Engineer: The target is a protein-tyrosine-phosphatase from Gammaproteobacteria, and the sequence may be one domain of it. The binder is a nanobody, a single antibody domain with three variable loops, CDR1 to CDR3, on a framework. Both chains are numbered sequentially as shown.
Target sequence: MFNNILVVCIGNICRSPIGEEILKQALPAKNVTSAGLGALVDKPADENSVTVSANNNLDLTNHVARQITTKMIADNDLILVMEKGHIDAITKLAPAARGKTMLYGHWINKEIPDPYKQSLEAFEHVYGLIDKSAKEWIKRL
Starting binder: EVQLVESGGGLVQAGGSLRLSCVASGIIENFERAAWYRQPPGNERDWVATIFGDDTTYADSVKGRFTVSRDNAKNTLYLQMNSLEPEDTATYYCWDLGGNIWGQGTLVTVSS

The two are predicted to dock like this:
């Protein structure tokens, strides 16, 4: 049973804050958190992520970016990453975690592209992919 | 094909300094998003420092002693390591986060 879920992207400002919050709200009995592979530690979510989320009734204003640690990887039952290369990165950090690391977009067979430095429309597209992916995870978690 | 090659490692006495370099052989985002990790002997890789746009962040264990920087003209990422301690002994890896490319590592040994 997956009780502790870690959502991972690069900076922990664009994609994983959205992914964390959607799952957290839908699955209040789960412990959902997020972190970044090279995080902007202590920074808020990207302003475009905050804007697109607020437009979808999702509040990211309390997000504080965190750097992923081997303890975080060990303490979570499921690691959800955005891109296939992130699976390889988690495996290099903690080889034992390979079997519990999956794409956030696994069930829709898609990677979730990085909207960093792109338009609000790119962030809207990425939000849509995260939301669709989360709905599939909610059915299974 | 892009490759990252670290250099500048070696044996140094405690209290000493080293500067690591990571040179990219190809087109990357000029290390717009890059990190240094290290792997102490017999242990897992640990985060050291990140450069992300104009921001830098550091692990608590190295804060104030290590500085990450880049030189876009040379396609090079640096890690300046001062006041080295035996606990800093590790293989140091650079990582281009945007492209998900790791270097092969450079060994730093700090003797007491």
């Amino acid at each position: 049973m997956f009780n502790n879920i870690l959502v991972v992207c690069i900076g922990n400002i664009c994609r994983s804050p959205i992914g964390e919050e959607i799952l957290k709200q839908a699955l209040p009995a789960k412990n959902v958190t997020s972190a970044g592979l090279g995080a902007l530690v202590d920074k808020p979510a990207d302003e475009n992520s905050v804007t697109v989320s607020a437009n979808n009734n999702l509040d990211l204003t309390n997000h504080v970016a965190r750097q992923i640690t081997t303890k975080m990887i060990a303490d979570n039952d499921l690691i959800l990453v955005m891109e296939k290369g992130h699976i390889d990165a988690i495996t290099k950090l903690a080889p034992a975690a390979r079997g519990k690391t999956m794409l956030y977009g696994h069930w829709i067979n898609k990677e979730i592209p990085d909207p960093y430095k792109q338009s609000l429309e790119a962030f809207e597209h990425v939000y849509g992919l995260i939301d669709k992916s989360a709905k599939e995870w909610i059915k299974r978690l | 094909e892009v490759q990252l090659v670290e250099s500048g490692g070696g044996l140094v006495q405690a209290g000493g300094s080293l500067r690591l370099s990571c040179v990219a052989s190809g087109i990357i985002e000029n290390f717009e998003r890059a990190a240094w990790y290290r792997q102490p002997p017999g242990n897992e890789r640990d985060w050291v420092a990140t450069i992300f746009g104009d921001d830098t962040t550091y692990a608590d264990s190295v804060k104030g002693r290590f500085t990450v920087s880049r030189d876009n003209a040379k396609n090079t990422l640096y890690l300046q390591m001062n006041s080295l301690e035996p606990e800093d002994t590790a293989t140091y890896y650079c990582w281009d986060l945007g492209g998900n490319i790791w270097g092969q590592g450079t060994l730093v040994t700090v003797s007491s």
Where does the binder sit?

Analyst: On a mostly greasy patch built from target loops and helices. The loops supply I10, G11, the stretch from L37 to V41, K43, Q67, I68, D114, Y116 and K117. The helices supply T70, G85, D88, A89, K92 and L93. In the starting model, binder residues F52, W47, W95 and L97 cover much of the greasy surface. Around them, E32 pairs with K117, R33 pairs with D114, and Y37, T57 and N100 form hydrogen bonds to the target's backbone. Everything here, structures and outcomes alike, comes from a structural model: these are likely effects, but none has been verified by measurement.

Engineer: The starting binder is the first baseline. Take R to K at position 33, in CDR1. Does it compromise recognition of the target?

Analyst: No, recognition is predicted to improve, by a plain margin, so K33 joins the baseline. R33 makes a salt bridge with target D114 and lies against Y116. K33 keeps the salt bridge and now touches I10. Elsewhere, E32 loses its hydrogen bond to Y116 and binder R45 comes near the like-charged K92, so the gain isn't free of cost. One inference is that lysine keeps the needed positive charge while its plain carbon chain suits I10.

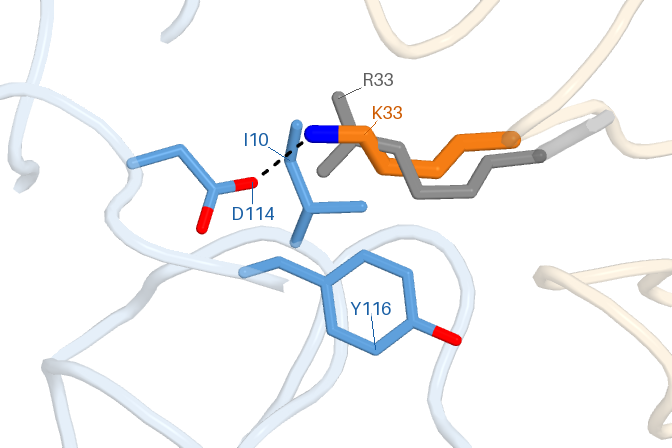
Close-up of R to K at position 33, with the old side chain in gray, the new one in orange and target residues I10, D114 and Y116 in blue. The close-ups each come from a single predicted structure, whose polar contacts are dashed; the discussion ignores those that don't recur across predictions.

Engineer: Next, G to Y at position 53, in CDR2. Is it likely to make the binder stickier toward the target?

Analyst: No, it's likely less sticky, and the baseline keeps G53. The glycine hardly meets the target, near Y116 and K117. Y53 lies against both, yet binder E32 loses its salt bridge with K117. The new aromatic contact probably doesn't repay that lost charge pair.

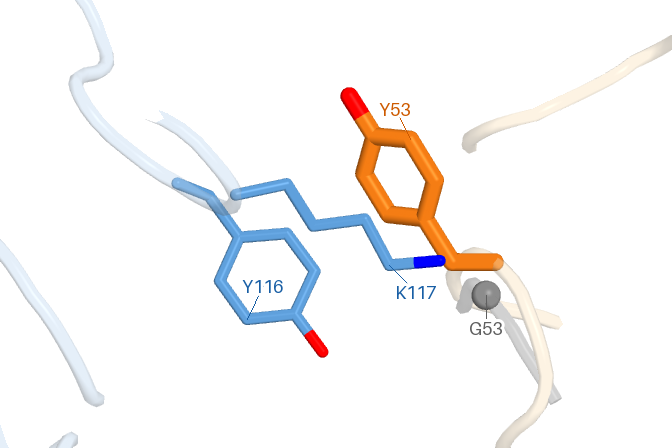
Close-up of G to Y at position 53, with target residues Y116 and K117.

Engineer: Also in CDR2, F to I at position 52. Would this variant hurt the binder's grip on the target?

Analyst: No, the model expects a plainly better grip, and I52 enters the baseline. F52 reaches I10, G11, L40 and Y116 on the target, while I52 keeps only L40 and Y116. Binder L97 regains contact with G38. Fewer contacts with a better outcome isn't something the contact list explains; perhaps the smaller greasy side chain simply fits with less crowding.

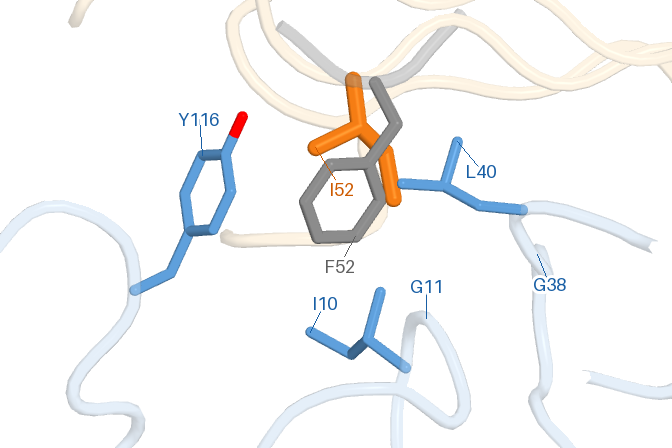
Close-up of F to I at position 52, with target residues I10, G11, G38, L40 and Y116.

Engineer: This design carries three substitutions: K to M at position 33, T to A at position 57 in CDR2, and G to K at position 99 in CDR3. Do they hurt or help binding to the target?

Analyst: They help, according to the prediction, again plainly, and all three are carried forward. M33 still touches I10 and Y116 but gives up the salt bridge with D114. A57 still touches L40 and V41 but gives up T57's hydrogen bond to the backbone of A39. Position 99 has no steady target contact before or after, and R45 no longer lies against K92. The listed changes are mostly losses, so they don't explain the gain, and this design can't say which substitution earns it.

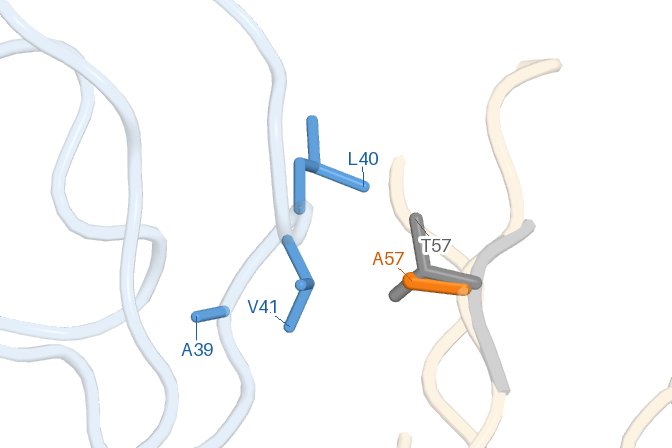
Close-up of T to A at position 57, with target residues A39, L40 and V41.

Engineer: Another triple: N to D at position 30 and M to E at position 33, both in CDR1, with A to S at position 57. Does it compromise recognition?

Analyst: No, recognition is predicted to be about unchanged, so the baseline stays as it is. Position 30 makes no steady contact either way. E33 keeps I10, loses Y116 and puts a negative charge near D114, which is also negative. S57 keeps L40 and bonds to the backbone of A39 and V41, though it no longer lies against V41. The new hydrogen bonds may offset the poor charge placement, but the three changes aren't separated.

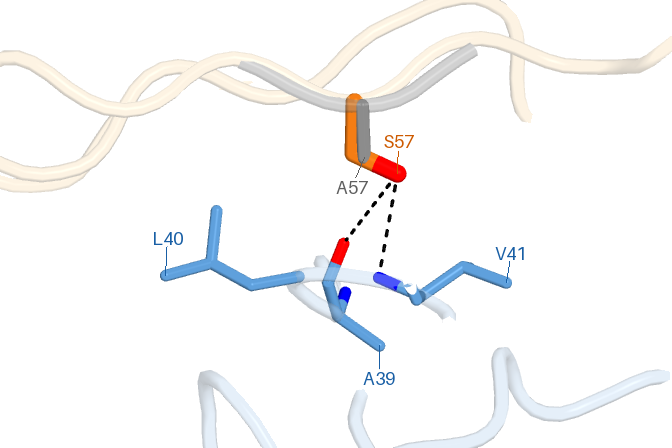
Close-up of A to S at position 57, with target residues A39, L40 and V41.

Engineer: In CDR3, W to Y at position 95. Is the binder likely to become stickier?

Analyst: No, stickiness is likely about the same, and W95 stays in the baseline. The tryptophan lies against L37 and A89; the tyrosine only grazes them. Meanwhile binder R45 settles against K92 and L93, which may make up for the thinner contact.

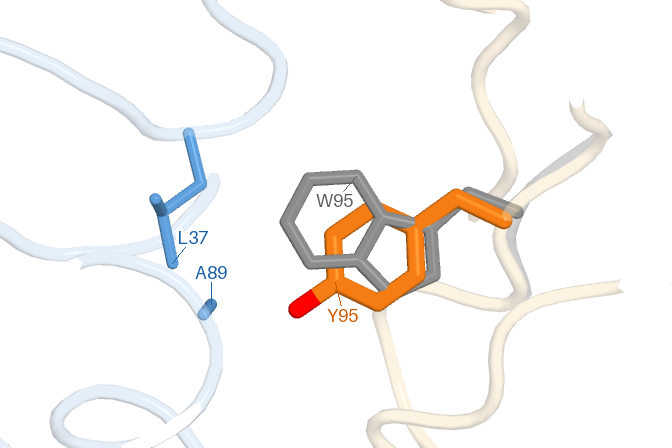
Close-up of W to Y at position 95, with target residues L37 and A89.

Engineer: Back to position 52, now I to N. Would this variant hurt the grip?

Analyst: Yes, the model expects much weaker binding, and I52 stays. N52 still touches L40 and Y116 and even gains a hydrogen bond to Y116. However, D55 and A57 both lose their contact with L40. A likely reason is that a polar side chain is a poor match for this greasy spot.

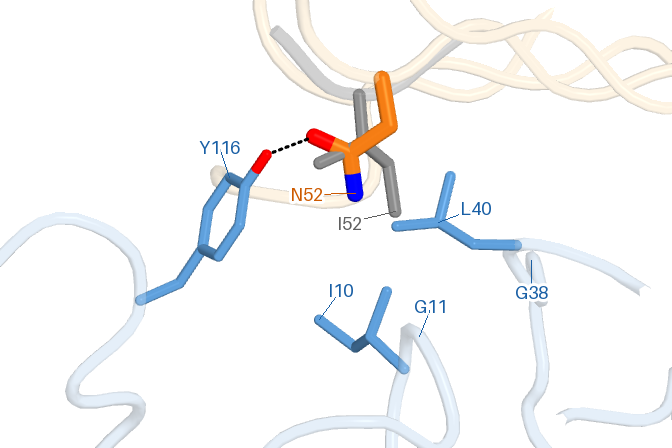
Close-up of I to N at position 52, with target residues I10, G11, G38, L40 and Y116.

Engineer: Three at once: E to K at position 32 in CDR1, D to M at position 55 in CDR2, and L to V at position 97 in CDR3. Hurt or help?

Analyst: Hurt, and badly, by the prediction; the baseline is unchanged. There, E32 pairs with K117 and touches Y116, D55 pairs with K43 and touches L40, and L97 covers I10, L37 and G38. For the variant, the model settles on no trustworthy bound arrangement, so its new contacts can't be read. K32 would face the positive K117, and M55 can't pair with K43, so lost charge matching is a plausible cause. The share due to each substitution is unknown.

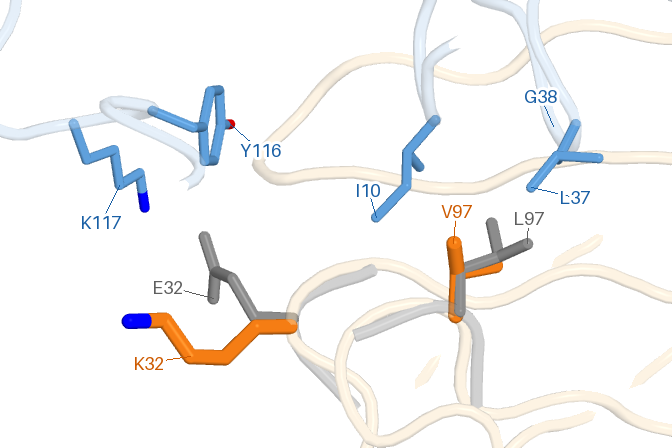
Close-up of L to V at position 97 and E to K at position 32, with the variant laid onto the earlier design's pose and target residues I10, L37, G38, Y116 and K117.

Engineer: In CDR3, N to Y at position 100. Does it compromise recognition of the target?

Analyst: Yes, recognition is predicted to be plainly worse, and N100 stays. The asparagine's side chain bonds to the backbone of G85. The tyrosine loses that bond, gains hydrogen bonds to E83 and H86, and lies against G85 and H86. More contacts with a worse outcome is a puzzle the contact list doesn't solve; the bulkier ring may fit less comfortably here.

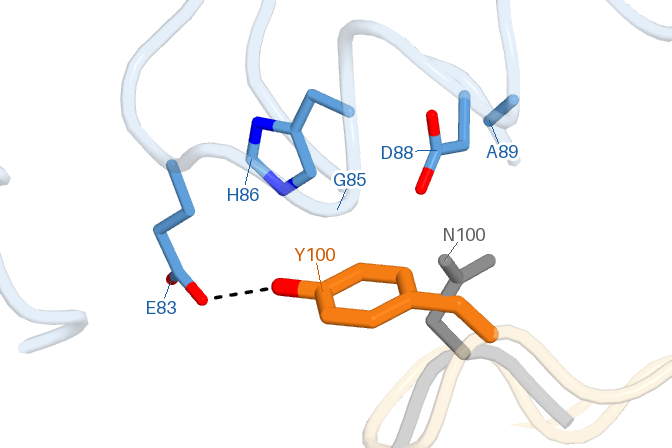
Close-up of N to Y at position 100, with target residues E83, G85, H86, D88 and A89.

Engineer: Position 32 alone, E to F. Is the binder likely to be stickier?

Analyst: No, it's likely far less sticky, and the baseline keeps E32. F32 still lies against Y116 and also touches K117, but the salt bridge with K117 is gone. Touching a lysine with an uncharged ring probably can't replace pairing with its charge.

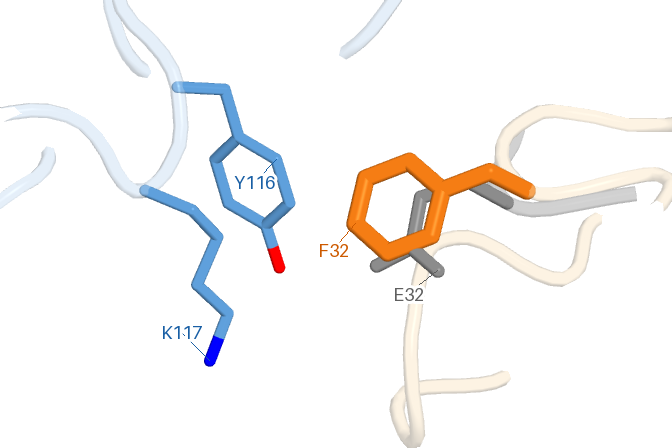
Close-up of E to F at position 32, with target residues Y116 and K117.

Engineer: Position 33 again, M to K, with nothing else changed. Would that hurt the grip?

Analyst: No, binding is expected to hold about steady, and M33 remains. K33 restores the salt bridge with D114 and keeps I10, but loses Y116. The regained charge pair and the lost contact may roughly cancel. It also suggests that methionine here wasn't the main source of the earlier triple's gain.

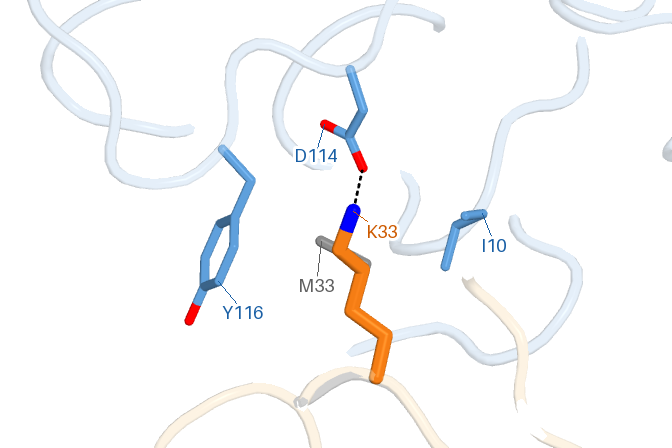
Close-up of M to K at position 33, with target residues I10, D114 and Y116.

Engineer: K to R at position 99, in CDR3. Does it hurt or help?

Analyst: Neither, as far as the model can tell, so K99 stays. Neither side chain has a steady target contact, and both are positively charged, which fits an unchanged prediction.

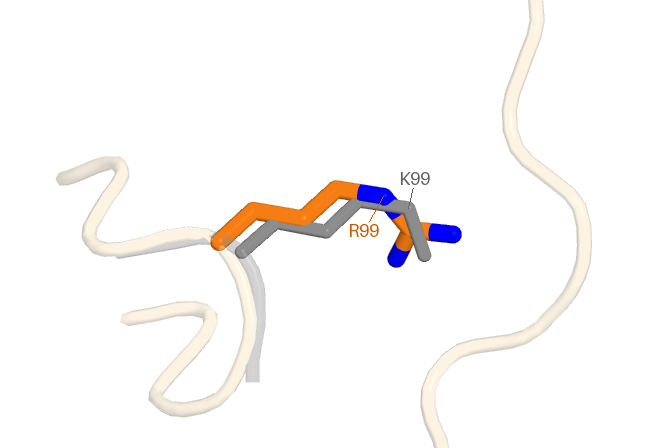
Close-up of K to R at position 99, where no target residue is close enough to be drawn.

Engineer: Position 52 once more, I to T. Does this compromise recognition?

Analyst: Yes, recognition is predicted to suffer badly, and the baseline holds. T52 keeps both L40 and Y116, while M33 loses Y116. Since the direct contacts survive, the more polar character of threonine is the likelier problem, as with asparagine.

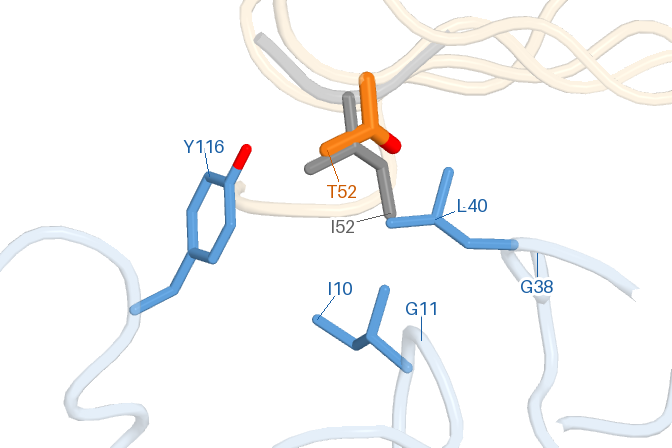
Close-up of I to T at position 52, with target residues I10, G11, G38, L40 and Y116.

Engineer: A to I at position 57, in CDR2. Likely stickier?

Analyst: No, likely far less sticky, so A57 stays. The alanine lies against L40 and V41. With isoleucine, the model finds no bound arrangement it can trust, leaving no new contacts to compare. The added bulk may be too much for this spot.

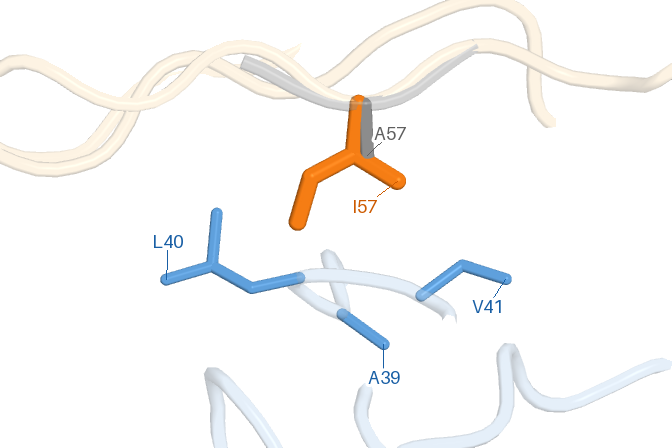
Close-up of A to I at position 57, with the variant laid onto the earlier design's pose and target residues A39, L40 and V41.

Engineer: Three CDR2 substitutions together: T to I at position 50, I to M at position 52 and D to Y at position 55. Would this variant hurt the grip?

Analyst: Yes, much weaker binding is expected, and the baseline is kept. In it, T50 touches G38 and A39, I52 touches L40 and Y116, and D55 touches L40 and pairs with K43. The variant's bound arrangement is too uncertain to read. Y55 can't supply the negative charge that K43 meets in D55, which may contribute, but the three aren't separated.

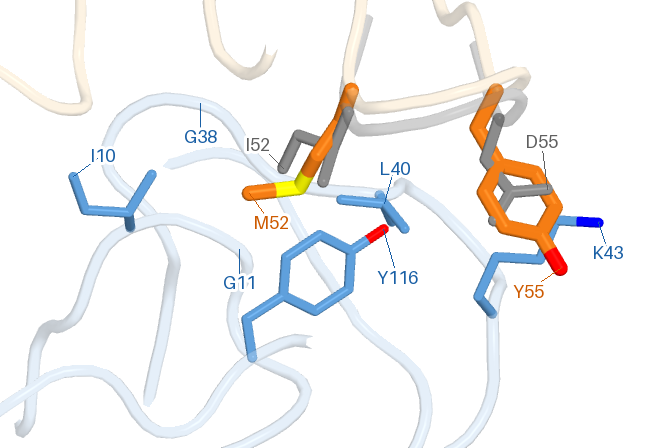
Close-up of I to M at position 52 and D to Y at position 55, with target residues I10, G11, G38, L40, K43 and Y116.

Engineer: Another CDR2 set: T to L at position 50, I to Y at position 52 and A to M at position 57. Hurt or help?

Analyst: Hurt, by a large predicted margin, and the baseline stands. L50 keeps G38 and A39. Y52 reaches I10, G11, L40 and Y116, and M57 trades V41 for K43. Around them, M33 loses Y116 and W47 loses V41. Three larger side chains may crowd the loop and disturb its neighbors, though no single one can be blamed.

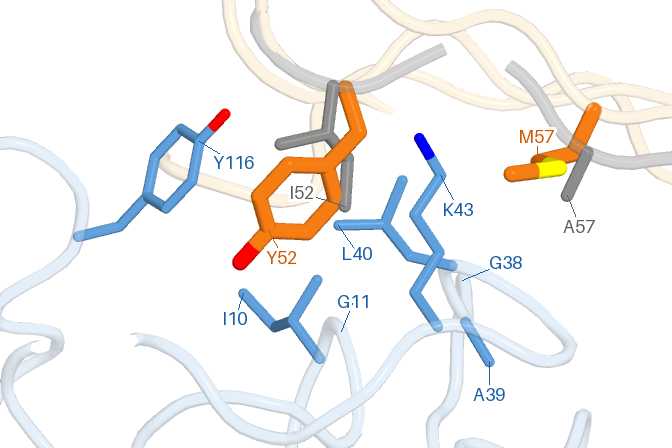
Close-up of I to Y at position 52 and A to M at position 57, with target residues I10, G11, G38, A39, L40, K43 and Y116.

Engineer: T to V at position 56 and A to G at position 57, both in CDR2, with L to T at position 97 in CDR3. Does the trio compromise recognition?

Analyst: Yes, severely, by the prediction, and the baseline is unchanged. Position 56 only grazes L40 either way. G57 merely skims A39 and L40, and T97 keeps I10 but loses L37 and G38. E44 also loses its contact and hydrogen bond with T70. T50 gains a bond to the backbone of G38, which evidently isn't enough. Lost greasy contact is a reasonable suspect, with the blame still shared.

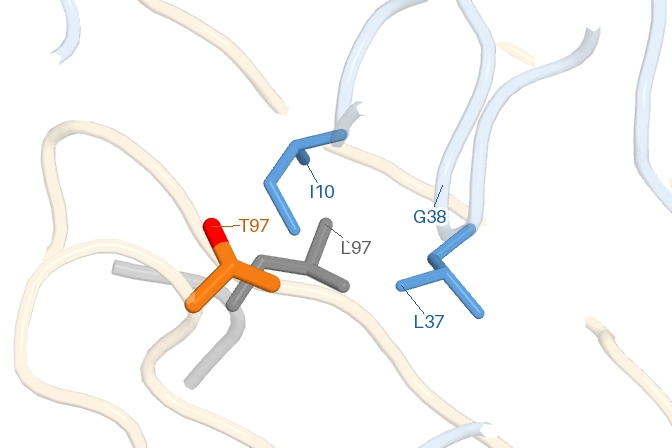
Close-up of L to T at position 97, with target residues I10, L37 and G38.

Engineer: So which design is best overall?

Analyst: The baseline formed by the K33M, T57A and G99K triple. Against the starting binder it carries M33, I52, A57 and K99, and its binding is predicted to be far better.
Final binder: EVQLVESGGGLVQAGGSLRLSCVASGIIENFEMAAWYRQPPGNERDWVATIIGDDTAYADSVKGRFTVSRDNAKNTLYLQMNSLEPEDTATYYCWDLGKNIWGQGTLVTVSS

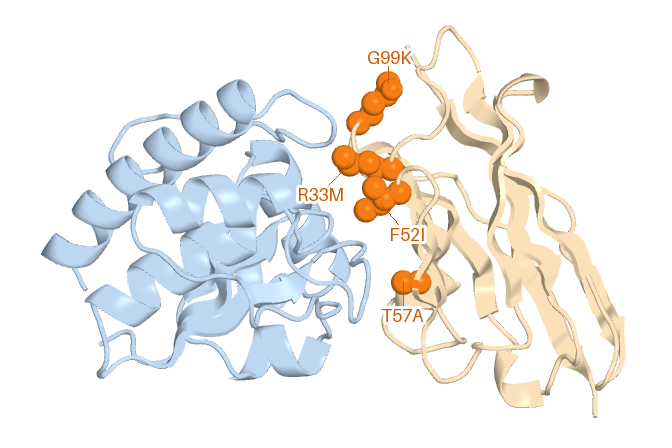
The whole final complex, with the target in pale blue, the binder in pale orange and the side chains that differ from the start as orange spheres.

Engineer: What does this target want from a binder?

Analyst: The predictions favor a compact, greasy center with matched charges at the edge. At position 52, facing L40 and Y116, they favor isoleucine over phenylalanine and strongly disfavor asparagine and threonine; methionine and tyrosine fail only in company. Position 57, beside L40 and V41, favors a small side chain: alanine serves, serine is tolerated within a triple, and isoleucine alone is strongly disfavored.

At position 32, keep a negative charge for K117. D55 probably does similar work with K43, but it was changed only in groups. Position 33 is forgiving: lysine and methionine come out about equal in the later baseline. Keep glycine at 53 and asparagine at 100, since tyrosine is disfavored at both despite adding contacts.

In CDR3, position 95 accepts tryptophan or tyrosine against L37 and A89. Leucine at 97 covers I10, L37 and G38, and both designs that replace it fare badly, though never by that change alone. Position 99 touches nothing steadily, and lysine and arginine look equivalent there. Y37, W47 and W102 also contact the target, but no substitution tests them. Above all, avoid polar groups at position 52, bulk at position 57 and the loss of the charge at position 32, and don't count contacts as proof of a better binder.